# Reading a nanobody interface on a Sphingomonas STAS/SEC14 protein

The surface this nanobody covered had two parts. One was a helix that presented Arg33, Arg36, Ala37, Pro40, Glu43, Glu44 and Arg47, with charges on either side of a small nonpolar middle. The other was the start of the chain, from Met1 through Asp5, along with Phe8. Both belonged to the target, a STAS/SEC14 domain-containing protein from Sphingomonas, whose sequence here may be a single domain.

Target sequence: MRIEDPSFTVWIDDRHIIHIHAQGTWSAEIADRYWRAFGPFLEESRRHFGFAKVLVDRRGAPVMPPALIQAMREGILTHYRQNDWLALVVDSSPLKSQARQNYPLEHLEAFLSYDAALAWLTNA

Starting nanobody: QVQLQESGGGLVQPGGSLRLSCAASGTTFENDVLGWYRQAPGKERELVASIVSEDLKAYAESVEGRFTISRDNVKNTLYLQMNSLKPEDTAMYYCRDWDYGSWGQGTQVTVSS

The predicted pose of the binder on its target:
């Protein structure tokens, strides 16, 4: 299962892990399309594990303005459950710390390596 | 209460085509996220295709290039155009509206030589 947009790609692999690549500067309209497209993938992953396993690759993504950070935080609270597992792949150690501060999920972790993020979700 | 009714299933030979329809009552689809699932005997129900808009659709790899999801908001109907059908496509097909969490009753598709 795969969906492609100029601003994001979402797919689910054979292990029912959701992979997301976010790119470019997002508007509120792009964020709305993202969350609506994402819902069916969350359901598929949750059907298999009882919770979702999500890897979000943000490497190369532009710095988000404060209003967009707040909107994404609200989207995470709306669409994720506290027992879901979210791995974020980011470019730097400061961005890892920022991600943990901004996103209020019990099972959230940030990584500099895609493979490390994937290994963490596989063992969840 | 939202009710969904699938139709258009049947018996077809390999390489054939079918068009499934899903009509809603009790609401309108408008901007809802919609999709098609299928369940073969002895298997789990799997997501086949989903639609957010005409420009934002997702397909299972096993059906990509052969199936097309679409919607007609005037007729309040979701469609699945299925081309180049294979025996592996044999299943009960269900429509779903994610905004209401609703399921249809299903329509059987059988592809056999």
């Amino acid at each position: 299962m795969r969906i492609e947009d100029p601003s994001f790609t979402v797919w689910i692999d054979d292990r029912h892990i959701i992979h997301i690549h976010a790119q470019g500067t997002w508007s509120a309209e792009i964020a709305d399309r993202y969350w609506r497209a994402f819902g069916p993938f969350l359901e598929e992953s949750r059907r298999h594990f009882g919770f979702a396993k999500v890897l979000v690759d943000r490497r190369g993504a532009p710095v988000m303005p404060p209003a967009l950070i707040q909107a994404m935080r609200e989207g995470i609270l709306t669409h994720y459950r506290q027992n879901d597992w979210l791995a974020l792949v980011v470019d730097s150690s400061p961005l890892k710390s920022q991600a943990r501060q901004n996103y209020p999920l019990e099972h959230l972790e940030a990584f500099l390596s895609y493979d490390a993020a994937l290994a963490w979700l596989t063992n969840a | 209460q939202v009710q969904l009714q699938e139709s258009g299933g049947g018996l077809v030979q390999p390489g054939g085509s079918l068009r499934l329809s899903c009509a809603a009552s009790g609401t309108t689809f408008e901007n809802d996220v919609l999709g098609w699932y299928r369940q073969a005997p002895g298997k789990e129900r799997e997501l086949v295709a989903s639609i957010v808009s005409e420009d934002l659709k997702a397909y299972a790899e096993s059906v990509e290039g052969r199936f097309t999801i679409s919607r007609d908001n005037v007729k309040n109907t979701l469609y699945l155009q299925m081309n180049s059908l294979k025996p592996e496509d044999t299943a009960m097909y269900y429509c779903r509206d994610w905004d209401y969490g609703s399921w249809g009753q299903g329509t059987q598709v059988t592809v056999s030589s």

Residues are numbered sequentially along each chain, with no antibody numbering scheme. Nothing was measured in a lab: every structure and every outcome was computed.

At the start, the nanobody's CDR2 loop bridged the two parts of the site, while CDR1 and CDR3 met the helix and the framework reached the target's glutamates. Each variant was built on the running best and compared with it. All substitutions were in the nanobody.

## p.Ser50Asn and p.Lys57Glu

This pair of CDR2 substitutions was disfavored by the calculation. Ser50 had rested against the target's Pro40, and Lys57 had only brushed its Arg2 and Ile3. The variant had no reliable placement, so its contacts could not be read. A larger amide beside the proline or the charge reversal could have been responsible.

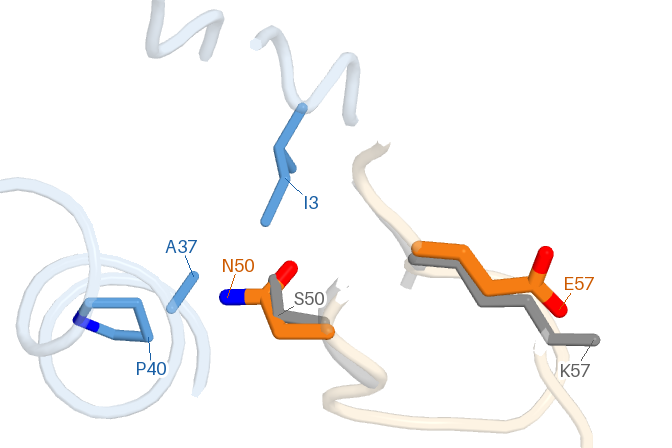
The p.Ser50Asn and p.Lys57Glu sites near Ile3, Ala37 and Pro40, with old side chains in gray, new ones in orange and target residues in blue. Dashes in these pictures mark polar contacts in a single prediction; the text counts only contacts that most of the models share.

## p.Asn31Lys

With p.Asn31Lys in CDR1, predicted binding was about the same. Both residues hydrogen-bonded to the target's Arg36 through their backbone, which may explain the tolerance for a new side chain. Framework Leu47 lost its contacts with the target's Glu44, at no evident cost. The starting design remained the running best.

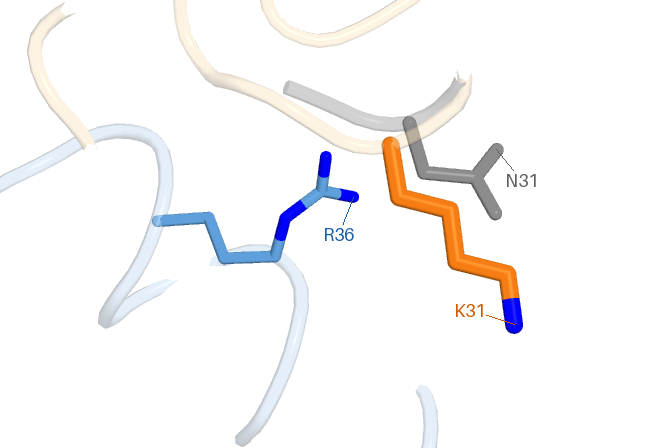
The p.Asn31Lys substitution beside the target's Arg36.

## p.Val52Leu and p.Tyr59Thr

Predicted affinity fell sharply with these CDR2 substitutions. Val52 had nestled against the target's Arg36 and Ala37, while Tyr59 had made a backbone-to-backbone hydrogen bond with its Arg2. No dependable pose emerged. Leucine may have been too long to lie against the helix, although threonine could also have disturbed the backbone pairing.

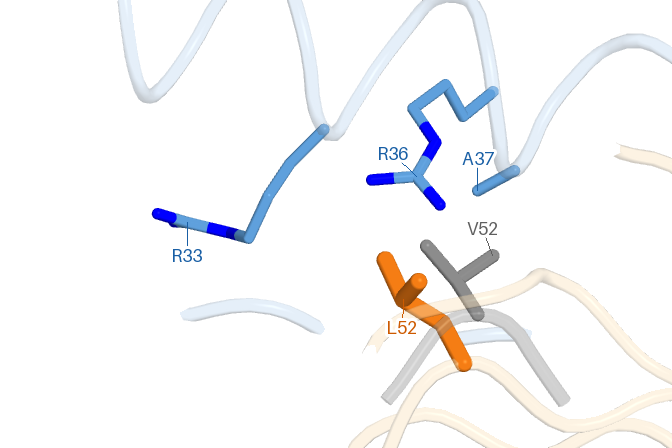
The p.Val52Leu substitution with the target's Arg33, Arg36 and Ala37.

## p.Leu56Ser and p.Lys57Tyr

Changing these CDR2 neighbors was expected to hurt badly. Leu56 had joined both parts of the site, touching the target's Ile3, Phe8, Arg33 and Ala37. The variant could not be placed with confidence. Small, polar serine would plausibly leave that largely nonpolar patch uncovered, though the tyrosine replacing the peripheral Lys57 may have contributed.

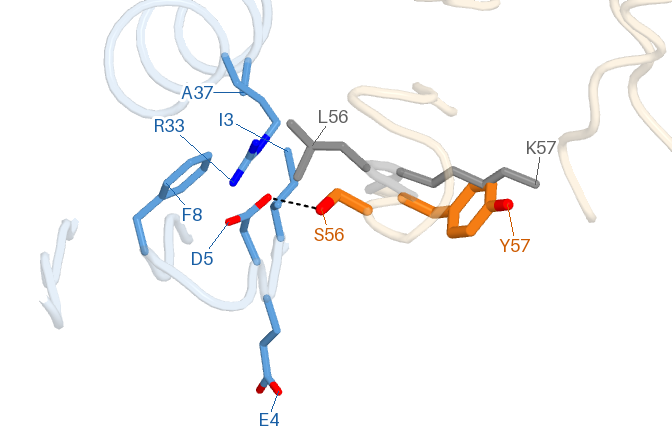
The p.Leu56Ser and p.Lys57Tyr sites with the target's Ile3, Phe8, Arg33 and Ala37.

## p.Ser50Gly and p.Ala58Leu

The calculation strongly disfavored this CDR2 pair and left the binding geometry unresolved. Glycine removed the side chain that had met the target's Pro40. Leucine added bulk where Ala58 already lay against the target's Met1, Ile3 and Phe41. Crowding was a reasonable suspicion, but the two effects could not be separated.

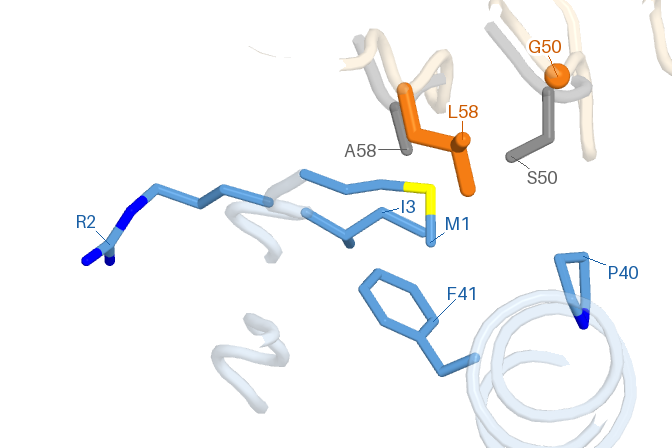
The p.Ala58Leu and p.Ser50Gly sites with the target's Met1, Ile3, Pro40 and Phe41.

## p.Ser50Gly and p.Leu56Gly

Predicted binding was much weaker with these two glycines, and the pose was uncertain. The substitutions took away both the serine beside the target's Pro40 and the leucine covering its Ile3 and Phe8. Lost nonpolar contact and a floppier CDR2 were both plausible costs.

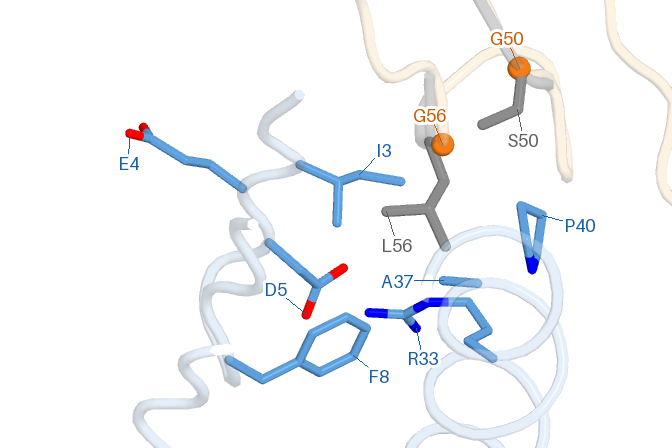
The p.Leu56Gly and p.Ser50Gly variant laid onto the earlier design's pose, near the target's Ile3, Phe8 and Pro40.

## p.Asp32His and p.Trp98Phe

Predicted affinity rose with this pair, which became the running best. In CDR1, His32 only grazed the target's Arg36, as Asp32 had. In CDR3, Trp98 had lain against the target's Pro40 and hydrogen-bonded to its Glu43; Phe98 touched both without that bond. Aromatic rings often sit well on proline, and the smaller ring may have fitted better, but neither substitution was tested alone.

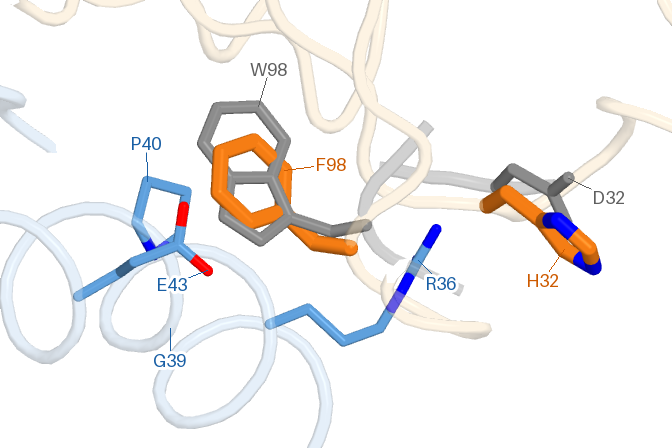
The p.Trp98Phe and p.Asp32His sites with the target's Arg36, Pro40 and Glu43.

## p.Leu56Tyr

On its own, p.Leu56Tyr made predicted binding far weaker. In the running best, Leu56 sat against the target's Ile3 and Arg33; with tyrosine, no trustworthy arrangement was found. This time the loss belonged to one position. Together with the serine and glycine variants, it suggested a space suited to a medium-sized aliphatic side chain.

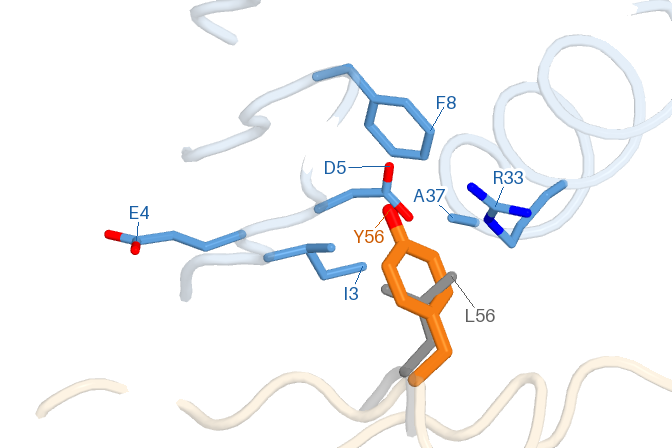
The p.Leu56Tyr substitution with the target's Ile3, Phe8, Arg33 and Ala37.

## p.Ser53Gln and p.Tyr100Thr

The calculation favored these substitutions, and both were carried forward. Ser53 in CDR2 had made no lasting target contact, whereas the longer Gln53 reached the target's Arg33, whose guanidinium group is a good hydrogen-bond donor. Position 100 in CDR3 had no stable contact before or after, and framework Leu47 slipped off the target's Pro40. The new hydrogen bond was a possible explanation, though an indirect effect of Thr100 could not be excluded.

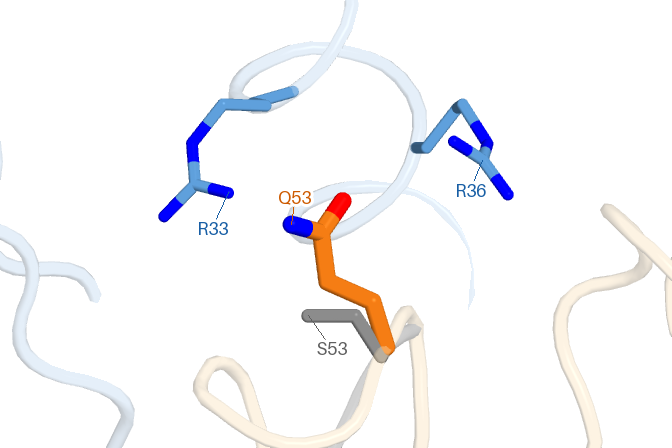
The p.Ser53Gln substitution with the target's Arg33 and Arg36.

## p.Ala58Gly

This single CDR2 substitution was expected to help, and it joined the running best. Ala58 had pressed against the target's Met1, Ile3 and Phe41, while Gly58 only skimmed Met1, Arg2 and Ile3. Next door, Tyr59 regained its backbone hydrogen bond with the target's Arg2, which had lapsed along the way, and Ser50 drew back from its Pro40. Removing a methyl group may have let the two backbones pair more comfortably.

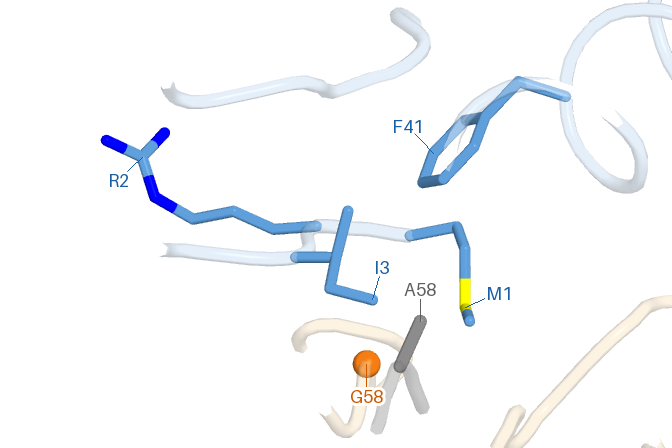
The p.Ala58Gly substitution with the target's Met1, Arg2, Ile3 and Phe41.

## p.Asp55Thr and p.Arg96Lys

Predicted affinity fell with this combination. Asp55 in CDR2 had formed a salt bridge with the target's Arg33, which neutral threonine could not replace. In CDR3, Lys96 kept the salt bridge that Arg96 had made with the target's Glu43, but framework Tyr37 lost its hydrogen bond to that glutamate and its contact with the target's Glu44. Either end of the interface could have accounted for the decline.

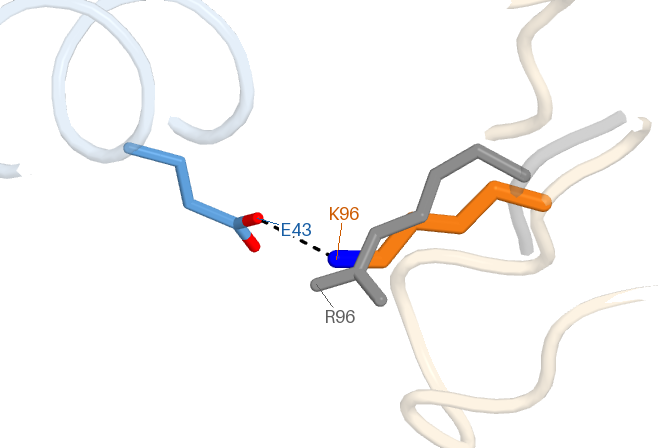
The p.Arg96Lys substitution beside the target's Glu43.

## p.Asp55Tyr and p.Tyr59Met

These CDR2 substitutions were heavily disfavored by the calculation. Tyr55 gave up the salt bridge with the target's Arg33 and found no steady partner. Met59 preserved the backbone bond to its Arg2. New contacts, from Leu47 to the target's Pro40 and from Leu56 to its Asp5, did not make up the difference. The lost charge pair may have mattered, but the contacts did not fully explain so large a drop.

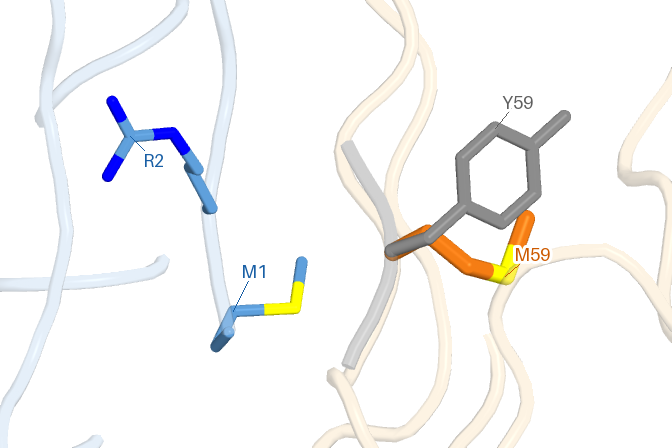
The p.Tyr59Met substitution with the target's Met1 and Arg2.

## p.Gly58Arg and p.Phe98Val

Predicted binding was far weaker for this variant, which had no credible pose. Arginine put a long, charged side chain where Gly58 had lightly met the target's first residues. Valine removed the ring that had covered the target's Pro40 and Glu43. Crowding at one site and lost contact at the other were both possible.

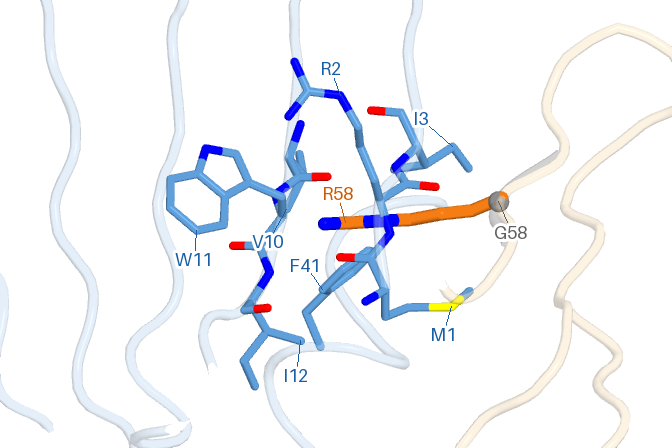
The p.Gly58Arg variant laid onto the earlier design's pose, near the target's Met1, Arg2, Ile3 and Phe41.

## p.Ser50Thr and p.Leu56Phe

This CDR2 pair was expected to hurt considerably. Thr50 made only glancing contacts, much like Ser50. Phe56 kept leucine's partners on the target, Ile3, Phe8 and Arg33, and added Asp5 and Ala37, but neighboring Asp55 lost its salt bridge with Arg33. The ring may have displaced the loop, in keeping with the tyrosine result, although Thr50 could have shared the blame.

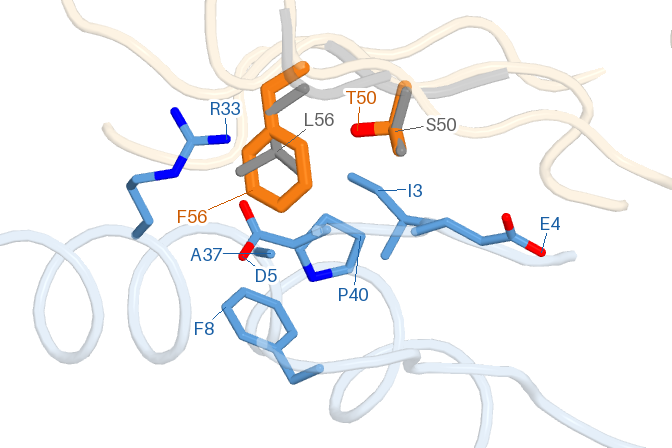
The p.Leu56Phe and p.Ser50Thr sites with the target's Ile3, Asp5, Phe8, Arg33 and Pro40.

## p.Phe29Leu and p.Gln53Thr

Predicted affinity was essentially unchanged by this pair, which was not kept. Position 29 in CDR1 had no persistent target contact with either residue. Thr53 lost glutamine's hydrogen bond to the target's Arg33, and Asp55 lost its salt bridge there too. Tyr37 let go of the target's Glu43 and Glu44, while Leu56 gained contact with its Asp5. The contacts did not explain the even result, which cautioned against treating any of those polar bonds as essential.

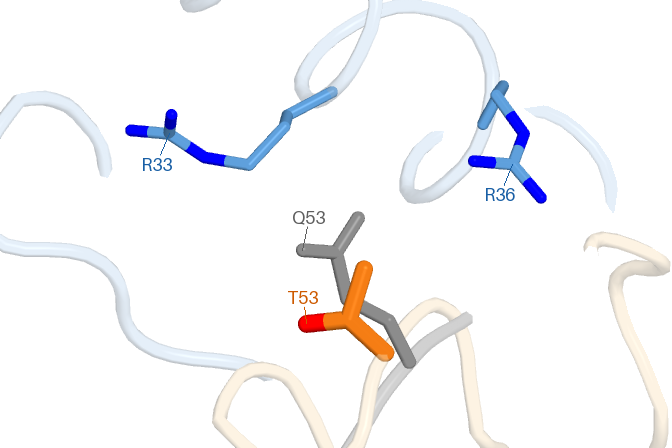
The p.Gln53Thr substitution with the target's Arg33 and Arg36.

## p.Gly58Tyr and p.Tyr59Arg

With these CDR2 substitutions, predicted affinity dropped steeply and the nanobody's position became unclear. Gly58 had sat lightly against the target's first residues, beside the backbone bond from Tyr59 to its Arg2. A ring at 58 may have obstructed that pairing, and Arg59 brought positive charge toward a target arginine.

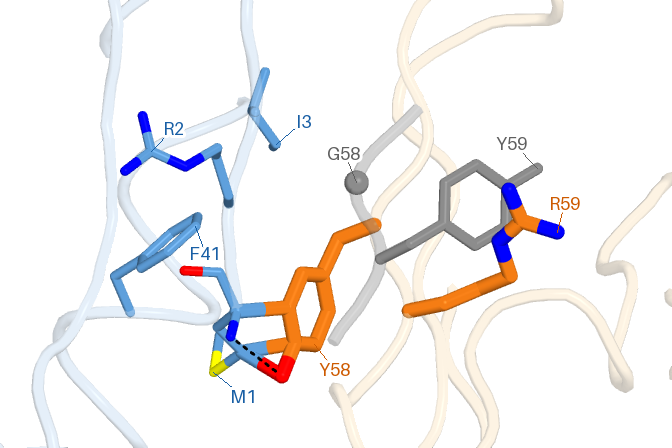
The p.Gly58Tyr and p.Tyr59Arg sites with the target's Met1, Arg2, Ile3 and Phe41.

## The final design

The best design overall carried p.Asp32His, p.Ser53Gln, p.Ala58Gly, p.Trp98Phe and p.Tyr100Thr. Its predicted binding was far stronger than that of the starting nanobody, and its interface was modelled with confidence.

Final nanobody: QVQLQESGGGLVQPGGSLRLSCAASGTTFENHVLGWYRQAPGKERELVASIVQEDLKGYAESVEGRFTISRDNVKNTLYLQMNSLKPEDTAMYYCRDFDTGSWGQGTQVTVSS

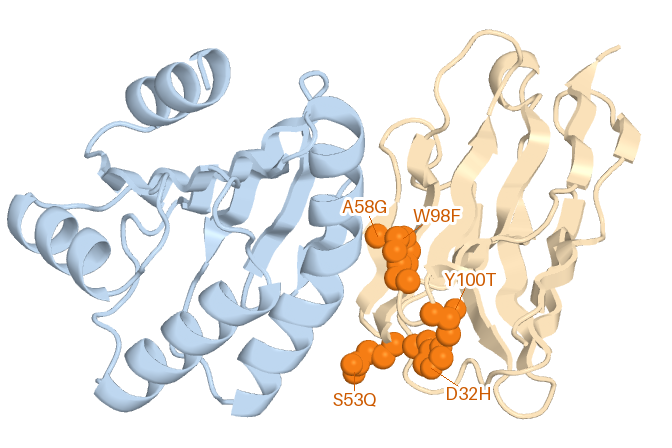
The whole final complex, with the target in pale blue, the nanobody in pale orange and side chains that differ from the start as orange spheres.

## What the target wants from a binder

The predictions favored a closely fitted CDR2, and the clearest evidence came from two positions tested alone. At nanobody position 56, they favored leucine against the target's Ile3, Phe8 and Arg33; every variant with a smaller or aromatic residue there fared much worse. At 58, they favored glycine, beside the backbone bond from Tyr59 to the target's Arg2. Leucine, arginine and tyrosine at 58 all appeared in strongly disfavored pairs.

Along the target's helix, the favored design laid nonpolar side chains over the middle: Val33 on Arg36 and Pro40, Val52 on Arg36 and Ala37, and Phe98 on Pro40 and Glu43. Complementary polar groups met the ends. The nanobody's Gln53 and Asp55 engaged the target's Arg33, and its Arg96 and Tyr37 engaged Glu43. In the framework, Leu47 touched the target's Met1 and Glu44, while the nanobody's own Glu44 and the backbone of Arg45 met the target's Arg47. None of these helix contacts was shown to be necessary on its own.

The calculations argued for avoiding bulk at 58, keeping leucine at 56, and treating Ser50 and Asp55 with caution, since each was replaced only in disfavored pairs. They favored side chains sized to fit this surface, even when a larger one touched more of it.